# Editing an antibody Fv against a Blautia DUF5659 protein

The target was a DUF5659 domain-containing protein from Blautia.

Target sequence: MQKKFQKAGLIKMNDLKLNKELYKYEDIILVTKVFSHLALIEVEEDNNYWKCRFKNCRYNTEQTELEFENYLIDYINSKGRKNDHL

Starting Fv, numbered sequentially along each chain: VH: QVQLVQSGAEVKKPGSSVKVSCKASGGSFRIYPVSWVRQAPGQGLEWMGGIYPGFGAANYAQKFQGRVTITADESTSTAYMELSSLRSEDTAVYYCARKPPEIDLETGTAYESLIIWGQGTTVTVSS VL: QSALTQPASVSASPGQSITISCTGTSSNIGGGHSVSWYQQHPGKAPKLLIFDDSKRASGVSHRFSGSKSGNTASLTISGLQAEDEADYYCASETDSDTIVFGTGTKVTVL

Folding the sequences together gives this model.
């Protein structure tokens, strides 16, 4: 009974917003595929950011958004470090 | 490359506990489950339970509920399986297994990845 | 809960095809849950062959194919070779977010 109401409008369900100057669409889309076992992630363009809506999260939504952003940052940094060593 | 390295063989007496470790290297540890599977001599594979390390969410096969505890240490990328109240029937090889990351960081492409198995840990329960 | 049912053994001559059945219930295979197949040679850890019912793992020969219908999954090995002699296990996810293995099938190449 109570588990059905954990995600009612009393819990923050804001989309994750990623600044377009820091994050590329292509990278975001690749990481959504990595996270497909944890959530359905829909990406929309907004003014200055990519809006990522997390649906059907297997676990806590806010924690899933944090893990997603952390993975994305690590991925981007891996690409940057590789290029810097040319 | 993702690898799973397990702790060494153990000999235990009935009634005691054993804790097997499984250290992951390469790939993301936090968002992929680690499963524990055992195989008694001459027998088939038996799933014991698993954990999603980043979420701390463990799930257990009914047979082992109450005797098995599965945990993860994110700082060392190590999963643990502890089996208590050991009996001779618990003599088996214990495997950890997990799904590696689905992105090739060199090419930036996503692909279906293989489940990777540890080398196995032999636990012998005898008096 | 209960292991998925597989034949205990199957044998055939080199070059022949074999099919290994794996039968479950509506709470696992029959509930639309993903089925995987593993090969295990003596003394070795299992190796993934098939995942998501029919997708071959990287590096796995096209001689291996998987399918699923109703409560039953099948692994087919075509063009049987000596190195295919091994134990084979199916596994399925369940309604309770657990995994259940099959009873195992020993394949003998004659």

All structures and binding outcomes described here were predicted by computation, and none was measured in an experiment.

## Mutant 1

VH Ile103Val + Gly108Val came out level in the prediction with the starting Fv, which remained the template, the best design so far. In CDR-H3, Ile103 had rested against target Leu30, Val34, Tyr71 and Tyr75, whereas the shorter valine only grazed target Lys33 and Val34. The binder shifted and VH Leu105 left target Tyr75, but VH Val108 settled against target Leu30, perhaps compensating.

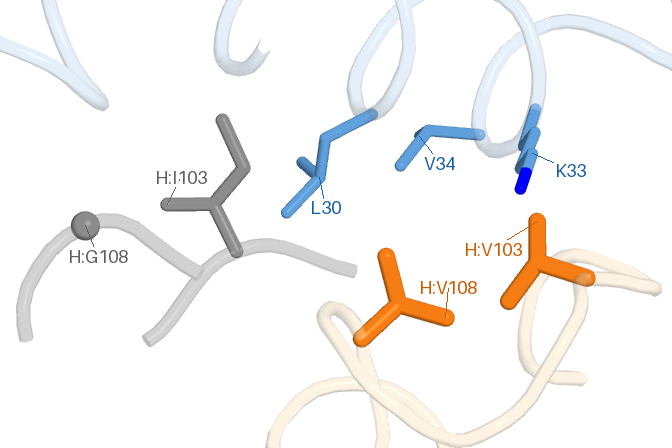
VH Ile103Val + Gly108Val near target Leu30, Lys33 and Val34, with old side chains gray, new ones orange and target residues blue. Throughout, dashed lines are the polar contacts of just the one model drawn; the text goes by what most predictions agree on, which may be fewer bonds.

## Mutant 2

With VH Val34Ile + Thr109Gly, the prediction was essentially unchanged. Neither side chain at VH position 34 made steady contact, and glycine at VH position 109 gave up only a glancing touch on target Leu30. A new contact between VH Leu105 and target Tyr71 brought no evident benefit.

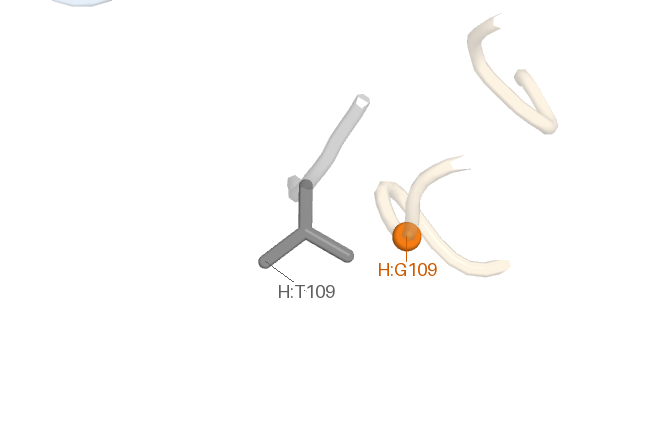
VH Thr109Gly, with no target residue near enough to draw.

## Mutant 3

VH Tyr52Phe + Gly108Arg finished about even with the template. In CDR-H2, Phe52 kept the ring against target Leu38, Arg58 and Tyr59 and added His37, but lost the hydrogen bond to Arg58. VH Arg108 formed a salt bridge with target Asp27 while approaching the like charge of target Lys79. VH Arg30 and Ile31 also lost some packing, so gains and losses may have cancelled.

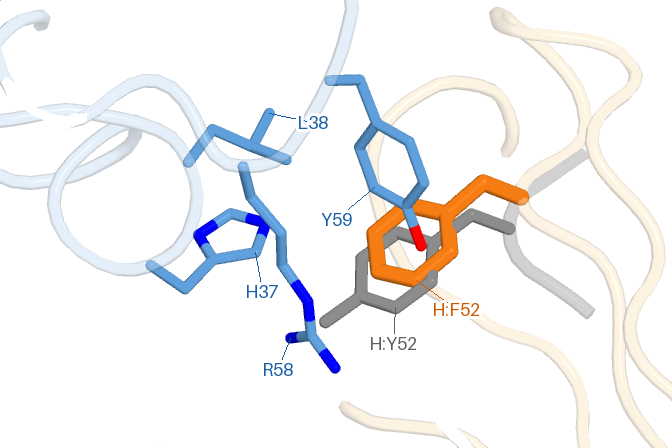
VH Tyr52Phe among target His37, Leu38, Arg58 and Tyr59.

## Mutant 4

VH Phe55Met + Ile103Arg came out behind in the prediction. Phe55 of CDR-H2 had nestled against target Leu38, Tyr59, Gln63 and Thr64, while VH Ile103 had covered a largely hydrophobic patch. The mutant could not be placed reliably on the target. Losing the flat ring or bringing a charge to that patch could each have been responsible.

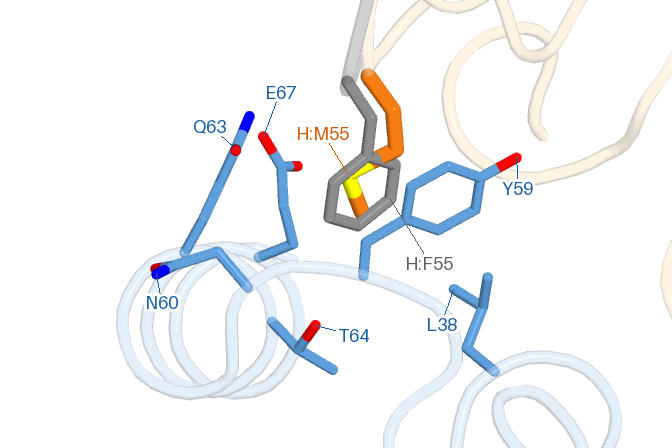
VH Phe55Met with target Leu38, Tyr59, Gln63 and Thr64.

## Mutant 5

The edits VH Ser28Ala + Leu105Met made little difference to the prediction. Alanine lay against target Tyr71 as serine had, and methionine took over leucine's contact with target Tyr75. Both sites seemed to tolerate a replacement of similar size, although VH Arg30 lost its packing against target Glu67.

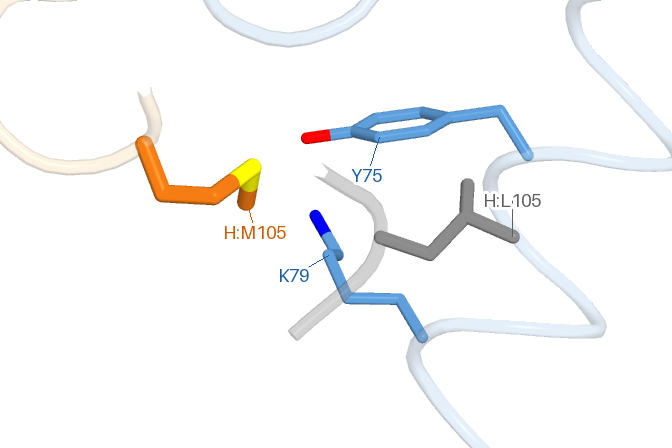
VH Leu105Met beside target Tyr75 and Lys79.

## Mutant 6

The prediction put VH Tyr52Trp + Phe55Arg behind the template. The original rings had shared target Leu38 and Tyr59, and no dependable structure emerged for their replacements. Tryptophan may have been too bulky, or arginine poorly suited to a surface with nonpolar side chains and target Arg58 nearby.

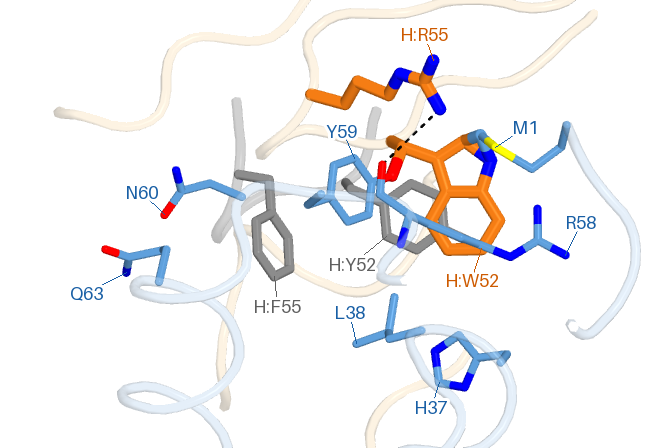
VH Tyr52Trp + Phe55Arg near target Leu38, Arg58, Tyr59 and Gln63.

## Mutant 7

VH Glu102Gln + Leu105Ser came out neither ahead nor behind. The glutamate had only brushed target Lys33 and Val34, the leucine had leaned on target Tyr75, and neither replacement held a contact. That leucine contact therefore appeared dispensable in this template.

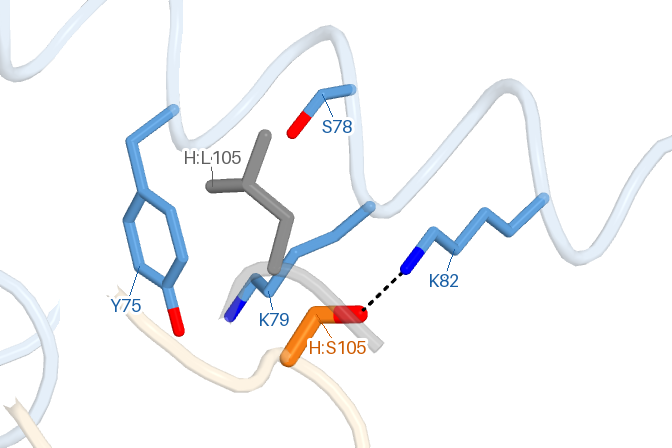
VH Leu105Ser with target Tyr75, Ser78, Lys79 and Lys82.

## Mutant 8

VH Phe55Ile + VL Asp97Tyr fell behind in the prediction. Asp97 of CDR-L3 had made only marginal contact with target Arg58, and the mutant's placement was too uncertain to interpret. Branched isoleucine may have been unable to reproduce the flat ring's fit against target Leu38 and Tyr59. Methionine, arginine and isoleucine at VH position 55 had now all accompanied setbacks, though always with a second edit.

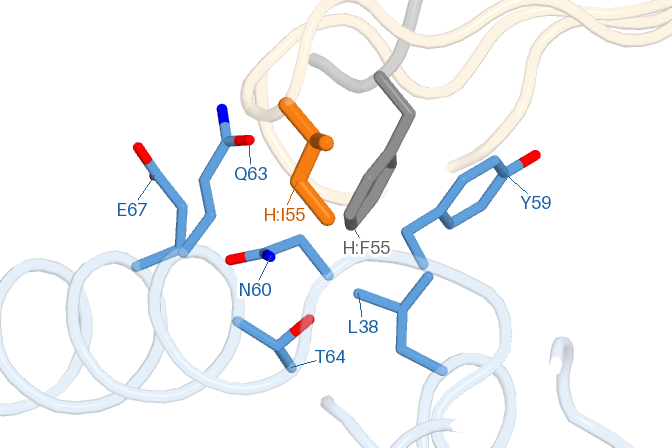
VH Phe55Ile near target Leu38, Tyr59, Gln63 and Thr64.

## Mutant 9

VH Tyr32Phe + Glu106Gln came out ahead in the prediction and became the template. In CDR-H1, Phe32 kept the packing against target Val34 and His37, while VH Gln106 gave up the glutamate's salt bridge to target Lys82. The contacts did not explain the gain. Removing a hydroxyl may have made the ring easier to bury, but neither edit was tested alone.

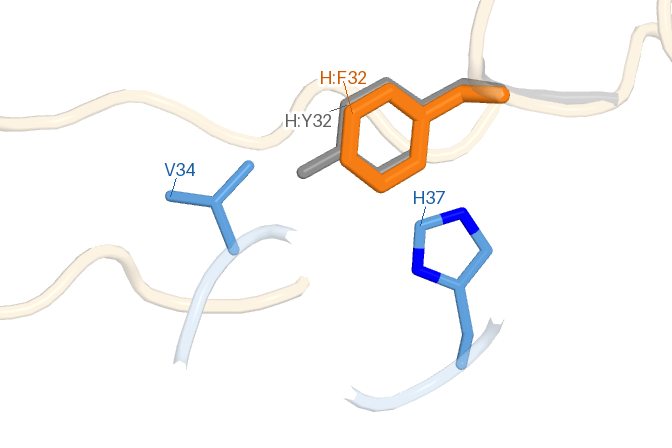
VH Tyr32Phe beside target Val34 and His37.

## Mutant 10

For VH Pro101Trp + Glu102Asp, the predicted result matched the new template, and neither edit was kept. Proline had just reached target Tyr71, and tryptophan merely skimmed target Lys33, Val34 and Tyr71. VH Asp102 gained a hydrogen bond to that tyrosine. Possibly offsetting this, VH Arg30 lost packing against target Glu67, and VL Asp97 lost a salt bridge that it made to target Arg58 in the template.

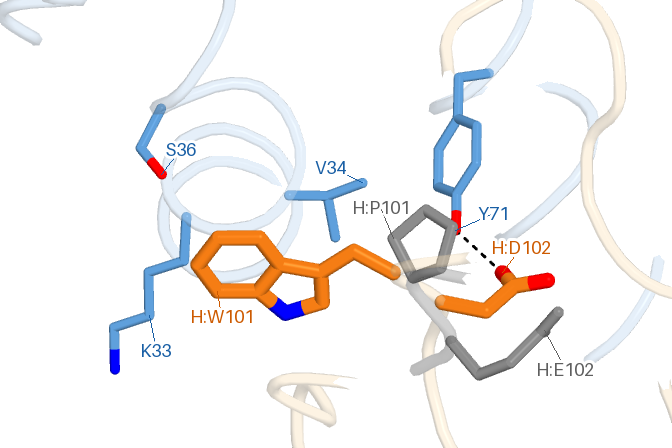
VH Pro101Trp + Glu102Asp with target Lys33, Val34, Ser36 and Tyr71.

## Mutant 11

VH Pro100Leu + Glu102Asp moved ahead in the prediction, and both edits entered the template. Neither position touched the target steadily before or after. Elsewhere, VH Ile103 lost its packing against target Tyr75 and VL Asp97 its salt bridge to target Arg58, so the contacts offered no explanation. Because proline restricts the backbone, a change in CDR-H3 shape or flexibility was one possibility.

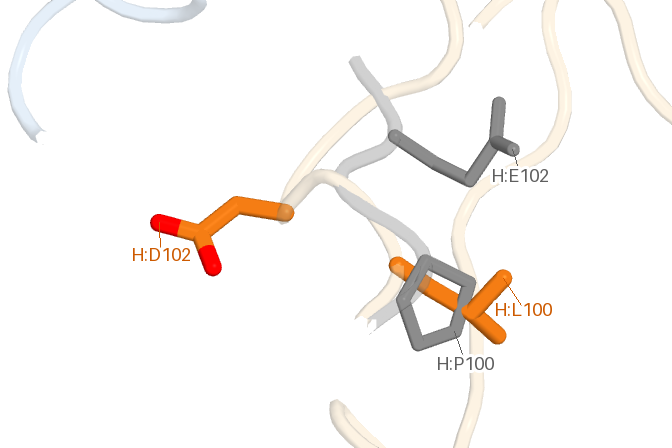
VH Pro100Leu + Glu102Asp, with no target residue within drawing range.

## Mutant 12

VH Arg30Asp + Ile31Leu came out far behind in the prediction. In the template, VH Arg30 formed a salt bridge with target Glu67. VH Ile31 fitted among target Phe35, Leu38, Glu67 and Tyr71, with a backbone hydrogen bond to target His37. The mutant had no trustworthy bound structure. Aspartate would be expected to repel the target glutamate, and leucine's different branching may have spoiled the neighboring fit.

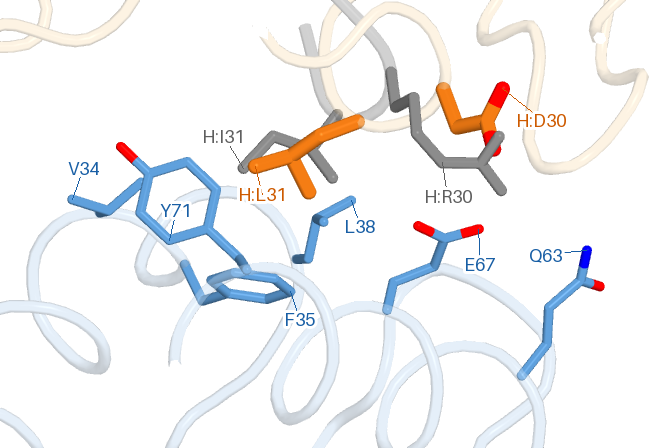
VH Arg30Asp + Ile31Leu near target Phe35, Leu38, Glu67 and Tyr71.

## Mutant 13

With VH Phe32Ala + Gly54Arg, the design dropped far behind the template. Alanine abandoned the ring's contacts with target Val34 and His37. Arginine exchanged glycine's backbone hydrogen bond to target Gln63 for packing and a salt bridge with target Glu67. CDR-H3 gained contacts with target Tyr71 and Tyr75, but VH Ile31 left target Tyr71 and VH Phe55 left target Thr64. The additions apparently could not repay the losses.

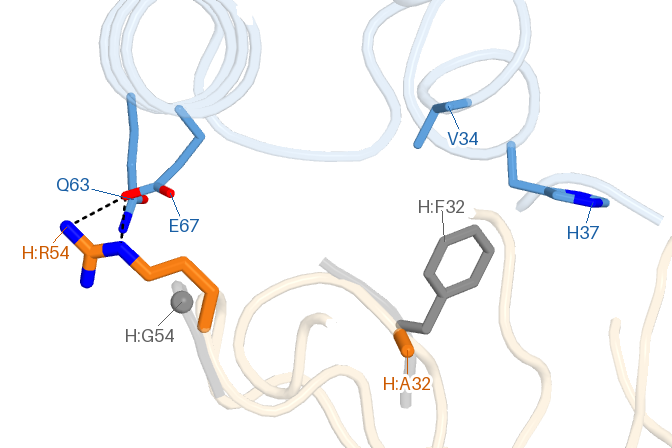
VH Phe32Ala + Gly54Arg with target Val34, His37, Gln63 and Glu67.

## Mutant 14

The prediction placed VH Ile31Leu + Phe32Tyr far behind. The template residues had together covered target Val34, Phe35, His37, Leu38, Glu67 and Tyr71, and their replacements yielded no reliable arrangement. So large a penalty for conservative edits suggested that this part of CDR-H1 needed a precise fit.

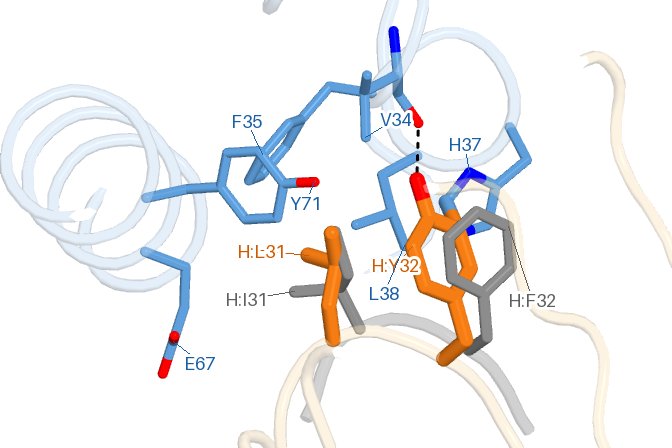
VH Ile31Leu + Phe32Tyr among target Val34, Phe35, His37, Leu38, Glu67 and Tyr71.

## Mutant 15

VH Phe32Tyr + Ile115Phe ended behind the template. Tyrosine retained the packing against target Val34 and His37 and added a hydrogen bond to that valine's backbone, while the binder shifted. VH position 115 made no steady contact in either form, though an indirect effect remained possible. The setback was milder than in mutant 14, hinting that VH Ile31Leu had carried a cost of its own.

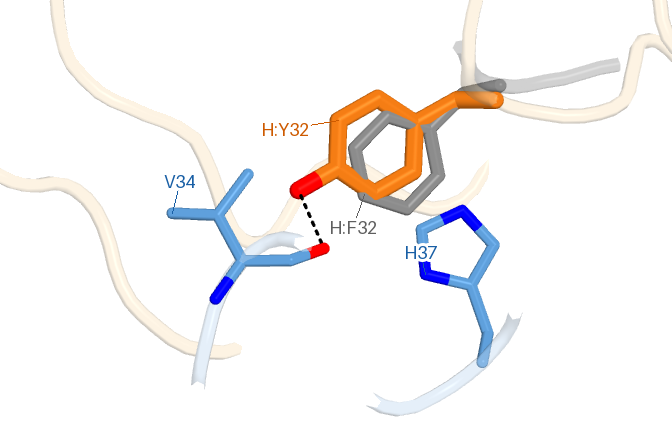
VH Phe32Tyr beside target Val34 and His37.

## Mutant 16

VH Gly54Ala + Pro101Trp came out far ahead in the prediction and became the template. Alanine traded glycine's backbone hydrogen bond to target Gln63 for packing against target Glu67. Where proline had made no steady contact, tryptophan lay against target Val34 and His37 and hydrogen-bonded to the valine's backbone. The binder shifted, and target Tyr71 gained hydrogen bonds with VH Asp102 and the VH Ile103 backbone, along with packing from that isoleucine.

Tryptophan offers both a broad ring and a hydrogen-bond donor, which plausibly suited this site. Yet it had brought no net gain in mutant 10, so the advance may have depended on VH Ala54, the inherited VH Leu100, or their combination with the ring.

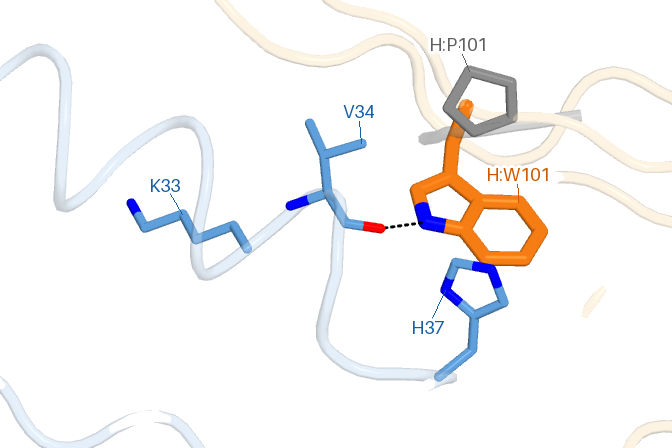
VH Pro101Trp with target Lys33, Val34 and His37.

## Mutant 17

On this template, VH Ile31Leu + Phe32Tyr came out far behind in the prediction. Leucine retained the contacts with target Phe35, His37 and Tyr71 but lost target Glu67. Tyrosine packed against target His37 instead of Val34 and hydrogen-bonded to the valine's backbone, while VH Trp101 lost its own bond there. The two donors may have competed, although that could not explain mutants 14 and 15, which lacked the tryptophan.

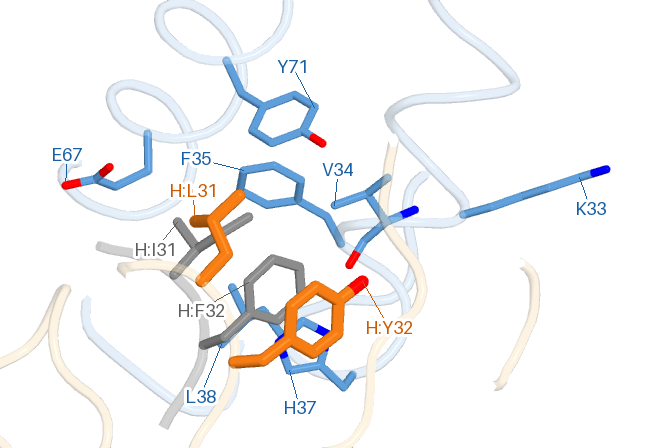
VH Ile31Leu + Phe32Tyr near target Val34, Phe35, His37, Glu67 and Tyr71.

## The resulting design and the target's preferences

Mutant 16 was the best design overall, far ahead of the starting Fv and with a confidently predicted interface. It carried VH Tyr32Phe + Gly54Ala + Pro100Leu + Pro101Trp + Glu102Asp + Glu106Gln.

Final sequence: VH: QVQLVQSGAEVKKPGSSVKVSCKASGGSFRIFPVSWVRQAPGQGLEWMGGIYPAFGAANYAQKFQGRVTITADESTSTAYMELSSLRSEDTAVYYCARKLWDIDLQTGTAYESLIIWGQGTTVTVSS VL: QSALTQPASVSASPGQSITISCTGTSSNIGGGHSVSWYQQHPGKAPKLLIFDDSKRASGVSHRFSGSKSGNTASLTISGLQAEDEADYYCASETDSDTIVFGTGTKVTVL

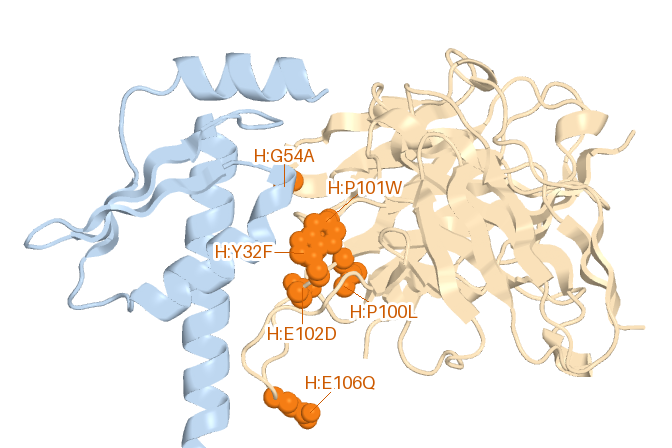
The final complex, with the target pale blue, the binder pale orange and side chains that differ from the start as orange spheres.

The predictions favored a largely hydrophobic VH surface against the target's helices, supported by polar contacts. In CDR-H1, this meant a positive Arg30 facing target Glu67, a beta-branched Ile31 against target Phe35, Glu67 and Tyr71, and a hydroxyl-free Phe32 on target Val34. In CDR-H2, it meant aromatic rings at positions 52 and 55 over target Leu38 and Tyr59, with a small alanine at VH position 54.

The favored CDR-H3 combined Leu100 with Trp101, whose ring covered target Val34 and His37. VH Asp102 hydrogen-bonded to target Tyr71, and nonpolar VH Ile103 covered target Leu30, Val34, Tyr71 and Tyr75. VL Asp97 added a salt bridge to target Arg58, while VH positions 28, 105, 108 and 109 tolerated change.

Because the edits came in pairs, preferences at single positions remained inferences. Within that limit, the predictions disfavored VH designs with an acid at 30, leucine at 31, alanine or tyrosine at 32, tryptophan at 52, arginine at 54 or 103, or a nonaromatic residue at 55. They favored preserving the close fit of CDR-H1 and CDR-H2 over adding a salt bridge or hydrogen bond at its expense.